The target is a sarcosine oxidase subunit gamma family protein from Hyphomicrobiales.

Target sequence: MADIALAERRQKQGGRKAAAGNVTLTAASPASRLALRAPEPSLGPLSRALGMTLPTTAKTSATSANRRRHSLWLGPDEWLVIDENGADLVAECATSNSLCSAVDVSHRNVAILVDGVGAAACINAGCPQDLSLETFPAGGCSRTVLGKIEVVLFRTAETAFRVEVWRSFSDYAWDFLEDAARDS

Starting minibinder: GREYSEKWRRKLGNPRLEELLEQLEDVHDASSNPATASPEVFARERSLFEQWIAAFEADPDFYRRMREQ

Backbone model:
């Protein structure tokens, strides 16, 4: 009975949820996503074009004024930009007239929202990094691992995370986190 | 702190993953500190993540062990 209900929920599109222990998992709504690489001279013009700062401090993020767009530092010349309103981020970058590599990865990725007092422990079941608030505060982000896959981990609040995964690994990531939530 | 890693380590039951966890803890400390962060540290972090993924894939019983504890 429970296994059938879980399978049926996993077959449903967008808004998929599961709850176990002190954790809620939610399939994130569609978003546009940009994989951005840029040299330092382009960061000013690109930040203006995107309406937000491209952070230069390792493992930090920036959020737009309307709080619907986020830029995540992934490396010295690399960011993931997520727009929850689905804006055409490649077109916006083009208006900067600046050197960059701007690739639309909206359909390559999906995201799982992990919320609750057990969220950090749940992710730590498969993610070998310190997720304490001292080390990984709200706004922190990291290209890291979850079990056998690479993910981008973004802490959106004290007990809330966004886990960005390649679409082809979405079932693995979901099942891993659901199992971990039961044990957290 | 490394308190989360201690809970994680108790559950691993895989010597290779335990070795990698220790190295990942060290590199993560370096990559999270502005005074020690560098392109070399970030490259090492990515290399260790690749080794972690390979070691994790080579351990098909990990989930079973986690559930049985």
């Amino acid at each position: 009975m429970a296994d059938i209900a879980l399978a049926e929920r996993r077959q449903k599109q967008g808004g998929r949820k599961a709850a176990a222990g002190n954790v809620t998992l939610t399939a994130a709504s569609p978003a546009s996503r940009l994989a951005l690489r840029a040299p330092e001279p382009s960061l000013g013009p690109l930040s203006r074009a995107l309406g937000m700062t491209l952070p230069t401090t390792a493992k930090t993020s920036a959020t737009s004024a309307n709080r619907r767009r986020h830029s995540l530092w992934l490396g010295p010349d690399e960011w993931l930009v997520i727009d929850e309103n689905g804006a055409d981020l490649v077109a916006e970058c083009a208006t900067s007239n600046s050197l960059c590599s701007a690739v639309d990865v909206s359909h390559r990725n999906v995201a799982i929202l992990v919320d609750g007092v057990g969220a950090a422990a749940c992710i730590n079941a498969g993610c070998p990094q310190d997720l304490s608030l001292e080390t990984f505060p709200a706004g922190g982000c990291s290209r890291t691992v979850l079990g056998k896959i690479e993910v981008v981990l973004f802490r959106t609040a004290e007990t809330a995370f966004r886990v960005e995964v390649w679409r082809s690994f979405s079932d693995y990531a979901w099942d891993f986190l659901e199992d971990a939530a039961r044990d957290s | 702190g490394r308190e989360y890693s201690e809970k994680w380590r108790r559950k691993l039951g895989n010597p290779r993953l335990e070795e990698l966890l220790e190295q990942l803890e060290d590199v993560h400390d370096a990559s999270s500190n502005p005074a020690t962060a560098s392109p070399e540290v970030f490259a090492r972090e990515r290399s260790l993540f690749e080794q972690w993924i390979a070691a994790f894939e080579a351990d098909p019983d990990f989930y079973r062990r986690m559930r049985e504890q």

All structures and binding outcomes here are computed predictions, not measurements.

S31→R with R46→H appears highly detrimental to predicted binding. In the starting design, the first parent, S31 on helix 2 hydrogen-bonds to target K59, and R46 on helix 3 forms a salt bridge with target E150. The variant cannot be placed reliably on the target. Arginine may crowd the serine's site, or histidine may fail to replace the bridge.

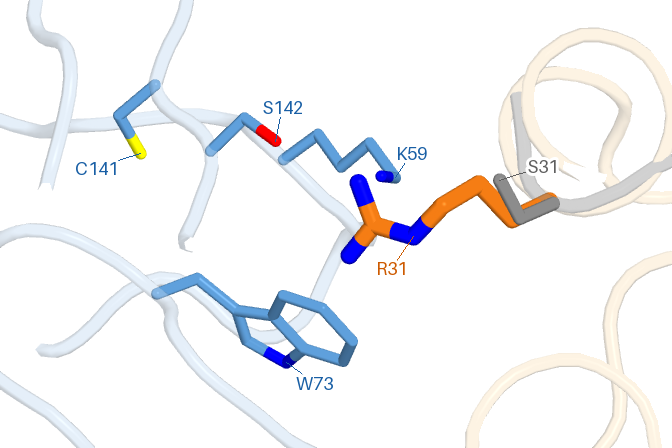
S31→R overlaid on the parent's pose, with the old side chain gray, the new one orange, and target K59, W73, C141 and S142 blue. Each close-up shows one of several predicted models, with close polar atoms joined by dashes; only those that persist from model to model count as bonds in the text.

Next is W8→V with E45→D. Predicted verdict: a large loss. W8 on helix 1 lies against target N124, A125 and G126, while E45 on helix 3 pairs with target K59. Both swaps shorten a contacting side chain, and no dependable complex emerges. Valine probably cannot cover the flat stretch that suits an indole, though neither swap is tested alone.

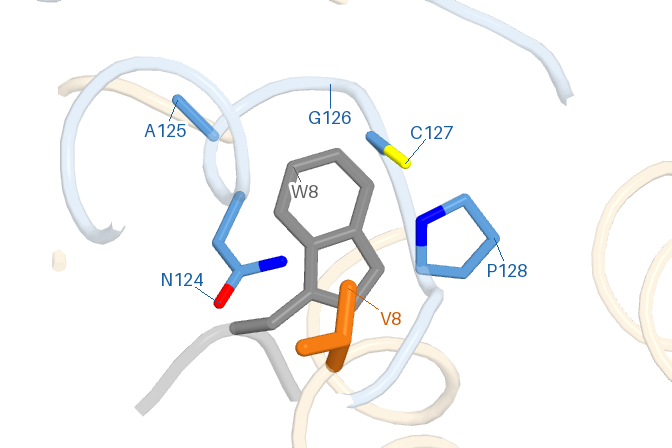
W8→V beside target N124 through P128.

Upon L24→R and F56→I, the complex is predicted to form far less readily. L24 on helix 2 rests against target P128, and F56 on helix 3 against target G147 and K148. The variant's placement is too uncertain to show new contacts. Putting a charge into the nonpolar proline contact is one plausible cost.

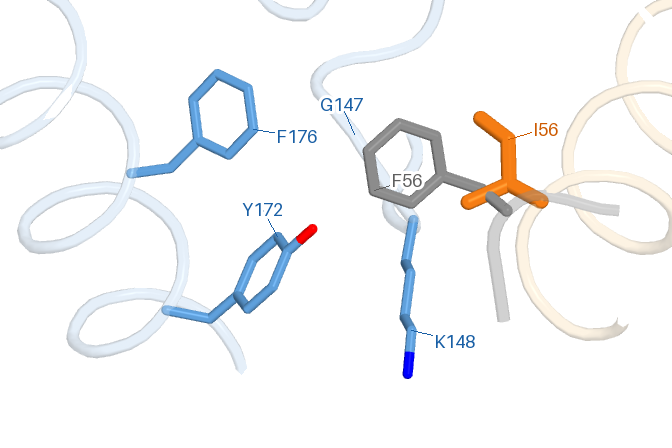
F56→I near target G147, K148, Y172 and F176.

Versus the parent, Y63→D with Q69→R is predicted to bind better. On helix 4, position 63 trades aromatic contact with target F176 for a hydrogen bond to target Y172. At the binder's tail, R69 just reaches the oppositely charged target D183, where glutamine had no stable partner. The binder also shifts, bringing its W8 against target P128 and its R46 against target R143, so the gain may be spread widely. Both swaps carry forward.

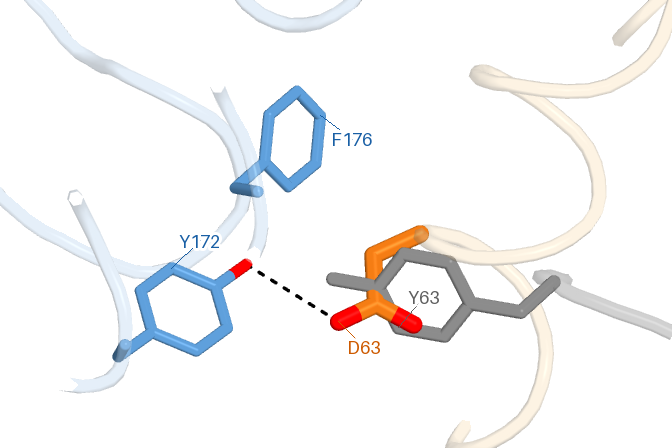
Y63→D near target Y172 and F176, with the old binder overlaid on the new pose.

For modelled binding, Y4→K with E57→D is detrimental. In the parent, Y4 in the N-terminal loop covers target P128, Q129 and D130, whereas lysine meets only target N124. On helix 3, the shorter D57 loses target K148. The binder moves, and its W8 gives up a hydrogen bond to the backbone of target N124, which new contacts elsewhere apparently do not offset.

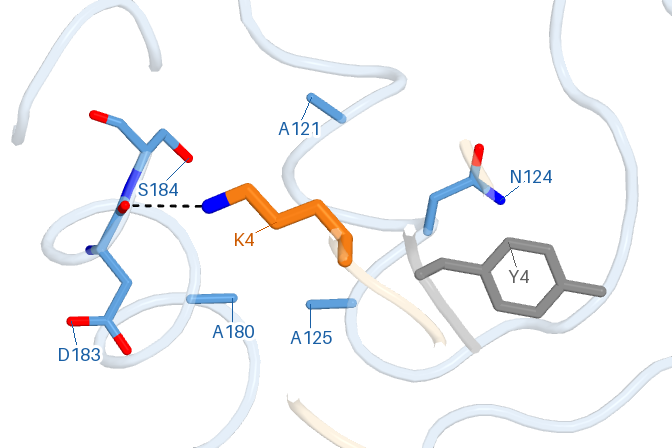
Y4→K near target A121, N124 and A125, with the old binder overlaid on the new pose.

P34→L appears detrimental to predicted binding. Neither residue holds a lasting target contact from this loop, yet the distant binder W8 loses its links to target N124 and C127. Proline may help set the angle between helices 2 and 3, but local contacts do not explain the result.

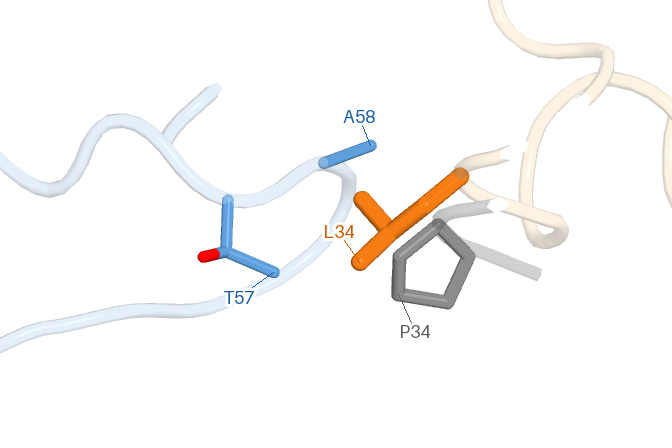
P34→L near target T57 and A58.

Next is E57→Q with R69→K. Predicted verdict: a loss. Neutral Q57 lets go of target K148, and K69 lacks arginine's light touch on target D183. The pose changes too, drawing binder Y4 off target Q129 and D130. Both replacements of E57 lose the lysine, suggesting that this contact needs glutamate's length as well as its charge.

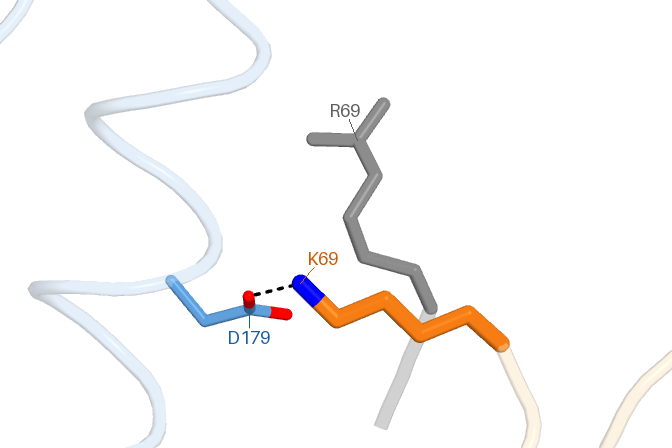
R69→K near target D179, with the old binder overlaid on the new pose.

Upon D63→L and E68→A, the complex is expected to form less readily. Leucine's side chain cannot accept the hydrogen bond from target Y172, and alanine in the tail drops a glancing contact with target D183. Binder W8 also slips from target C127 and P128. The missing hydrogen bond may contribute, although its effect is not isolated.

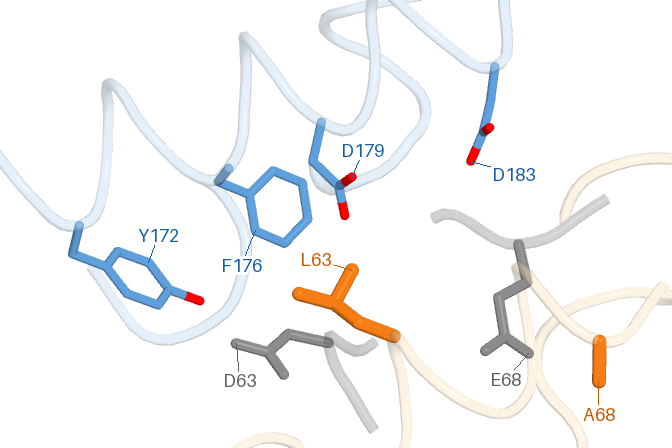
D63→L and E68→A near target Y172, F176, D179 and D183.

Versus the parent, S31→H with R46→L is predicted to bind far worse. H31 makes more contact than serine, hydrogen-bonding to target K59 and leaning on target W73. L46, however, loses the salt bridge to target E150 and only grazes target R143. That bridge may be worth having despite the like charge nearby, but both variants lacking R46 also enlarge S31, so the cause stays open.

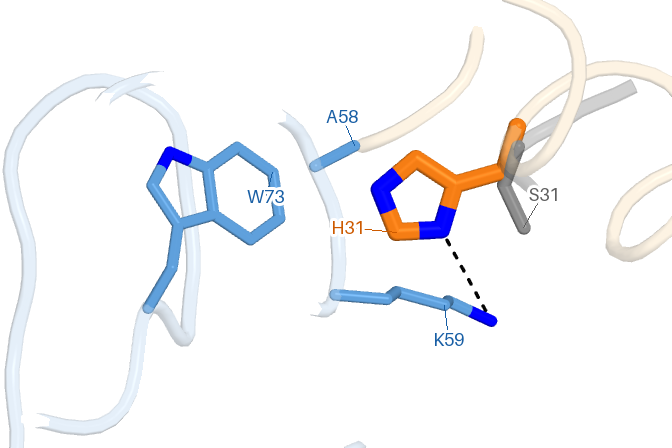
S31→H beside target A58, K59 and W73.

For modelled binding, F42→M is detrimental. F42 on helix 3 sits among target A58, W73 and P76, and methionine keeps only the latter two. As the sole swap, it suggests that a broad, rigid ring fills this nonpolar patch better than a flexible chain.

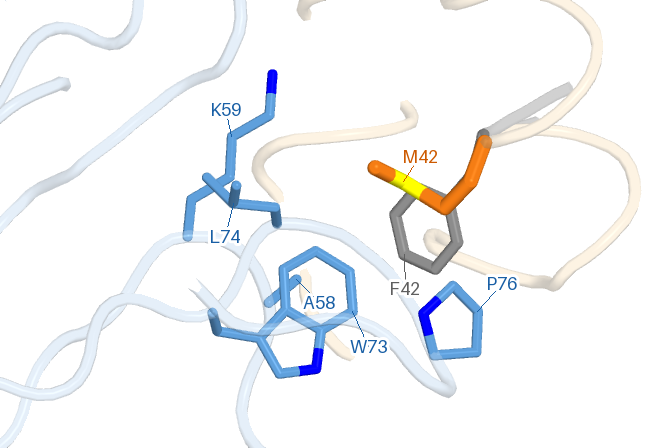
F42→M among target A58, W73 and P76.

L21→E with S32→A, both on helix 2, appears detrimental to predicted binding. E21 presses closer to target P128 than leucine does, bringing a charge toward a nonpolar ring. A32 brushes target K59, as serine does, and also target T135. The cost may be indirect: binder D29 approaches the like-charged target D130, and binder W8 loses its hydrogen bond and part of its packing.

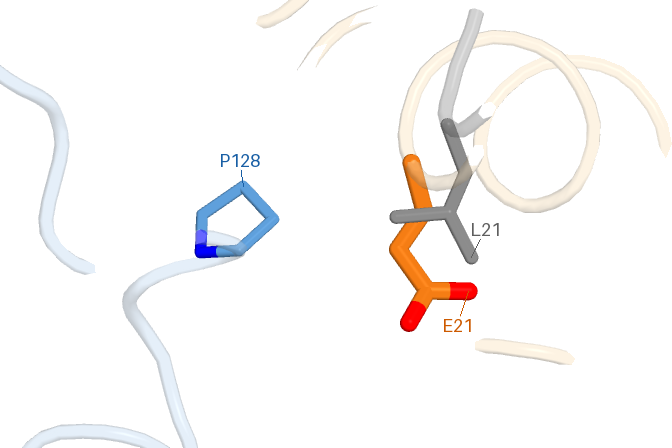
L21→E beside target P128.

Next is F49→I. Predicted verdict: a large gain. From the middle of helix 3, isoleucine keeps phenylalanine's contacts with the target strand at R143, T144 and V145, and adds target E150. The compact, branched side chain may let the helix seat better. As the binder shifts, its R2 hydrogen-bonds to the backbone of target P128, its Y4 moves to target A125, and its W8 loses the bond to target N124. This variant becomes the parent.

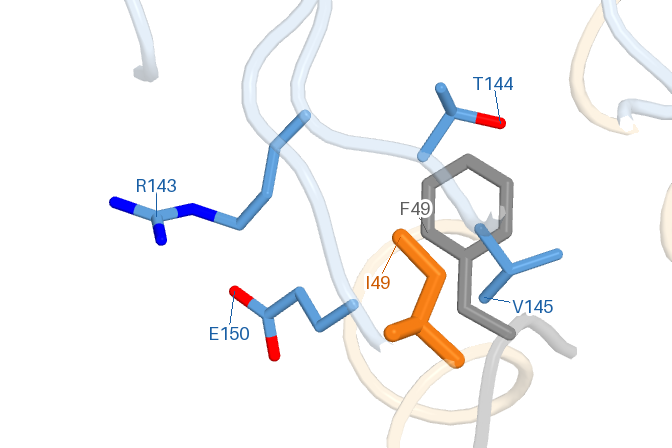
F49→I against target R143, T144, V145 and E150.

Upon S32→N, the complex is predicted to form about as readily. Both side chains hydrogen-bond to target Q129, and asparagine also meets target T135. Binder Y4 returns to target Q129 and D130 while binder R2 leaves target P128, apparently an even trade. The parent keeps S32.

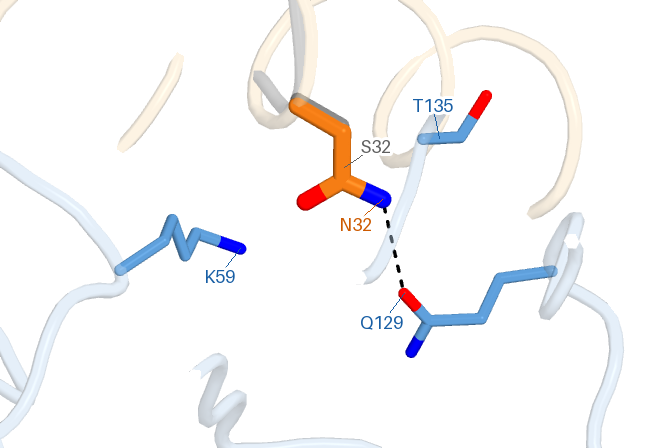
S32→N near target K59, Q129 and T135.

Versus the parent, P39→E with F56→V is predicted to bind better. Early in helix 3, E39 reaches target P76, where proline had no steady partner. V56 retains the contact with target K148, so that contact needs no aromatic ring. The pose adjusts, and binder Y4 hydrogen-bonds to the backbone of target D130 as binder R2 disengages. Either swap could be responsible, and both carry forward.

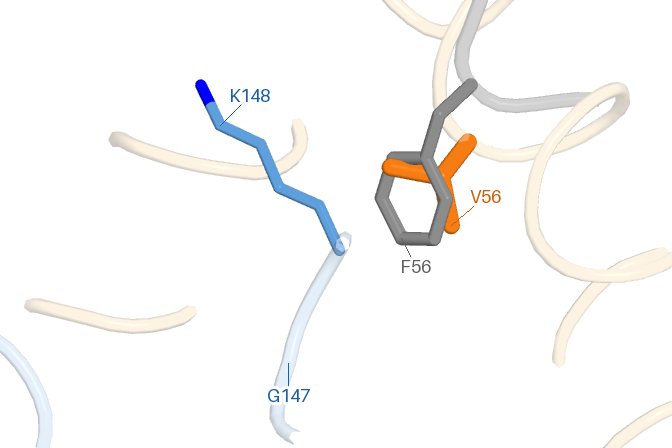
F56→V beside target G147 and K148.

For modelled binding, E25→F is detrimental. On helix 2, phenylalanine keeps glutamate's contact with target P128 and extends to target Q129. Binder Y4 loses those same residues and its bond to target D130, moving toward target A121. The new ring seems to compete with the tyrosine for one surface.

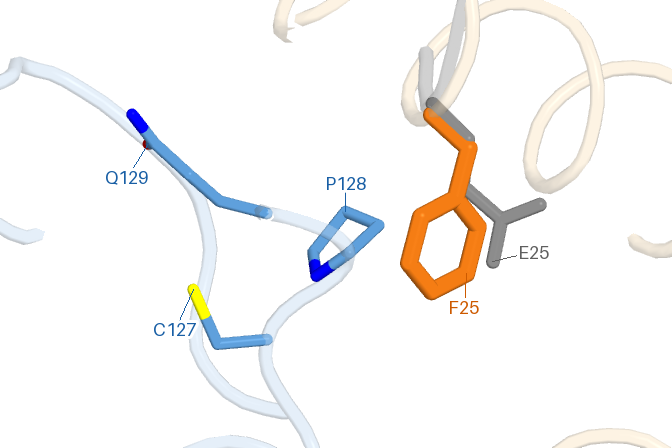
E25→F beside target C127, P128 and Q129.

I49→W with D63→E appears highly detrimental to predicted binding. Tryptophan keeps target T144 and V145 but exchanges target R143 and E150 for P128. The longer E63 bonds to target Y172, abandoning the salt bridge that D63 makes with target K148 in this parent. Binder Y4 also loses target D130. Excess bulk at position 49 would fit isoleucine's advantage over phenylalanine, though the lost bridge may matter too.

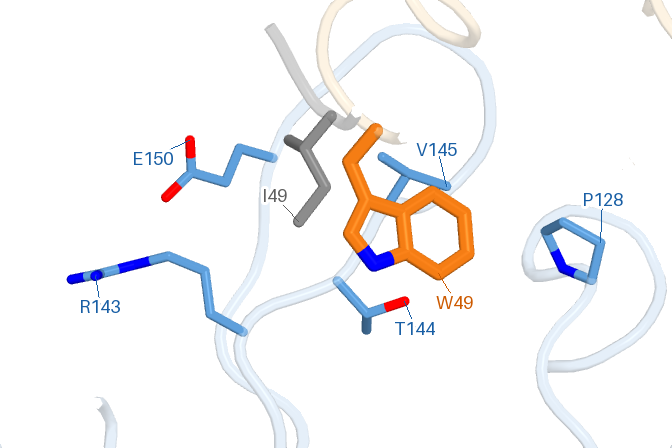
I49→W among target P128, R143, T144, V145 and E150.

Next is E45→K. Predicted verdict: roughly neutral. Reversing the charge breaks the salt bridge with target K59, but lysine finds hydrogen bonds to target S142 and the backbone of target R143. Binder S32 also takes over from S31 in bonding to target K59. These new bonds plausibly compensate, and the parent stays unchanged.

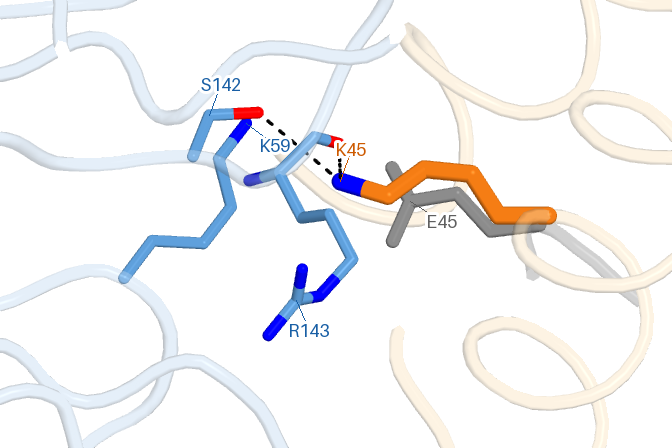
E45→K near target K59, S142 and R143.

The best design carries P39→E, F49→I, F56→V, Y63→D and Q69→R. It has a confidently modelled interface and is predicted to bind far better than the start.

Final sequence: GREYSEKWRRKLGNPRLEELLEQLEDVHDASSNPATASEEVFARERSLIEQWIAAVEADPDFDRRMRER

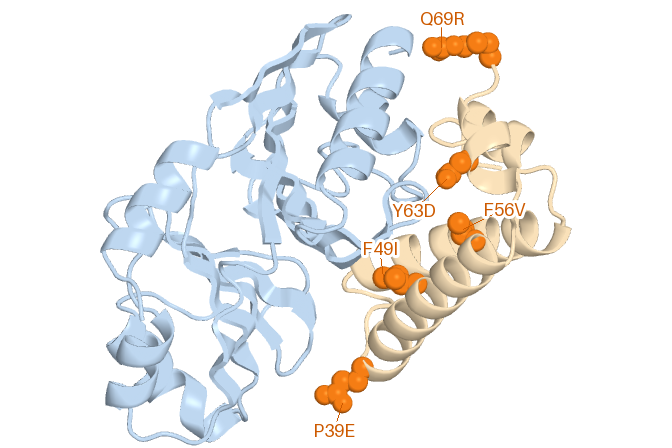
The final complex, with the target pale blue, the binder pale orange, and side chains that differ from the start as orange spheres.

Against this target, the predictions most clearly favor a compact, branched hydrophobe at binder position 49, facing the target strand from R143 to V145. They favor an aromatic ring at binder position 42, against target A58, W73 and P76. Binder Y4 and W8 cover the target from N124 to D130, supported by binder L21 and L24 around target P128, and many poorer variants disturb this region. Valine is enough at binder position 56, at least alongside E39.

Among polar contacts, the favored design sets binder D63 against target K148 and binder R69 against target D183, and retains its own S31, R46 and E57, though the evidence for these comes from paired swaps. Binder positions 32 and 45 tolerate the polar alternatives tried, which still find hydrogen bonds. On the binder, the predictions argue against large aromatics at 25 or 49 and against leucine in place of P34, and more tentatively against charges at 21 or 24 and the loss of the rings at 4 or 8.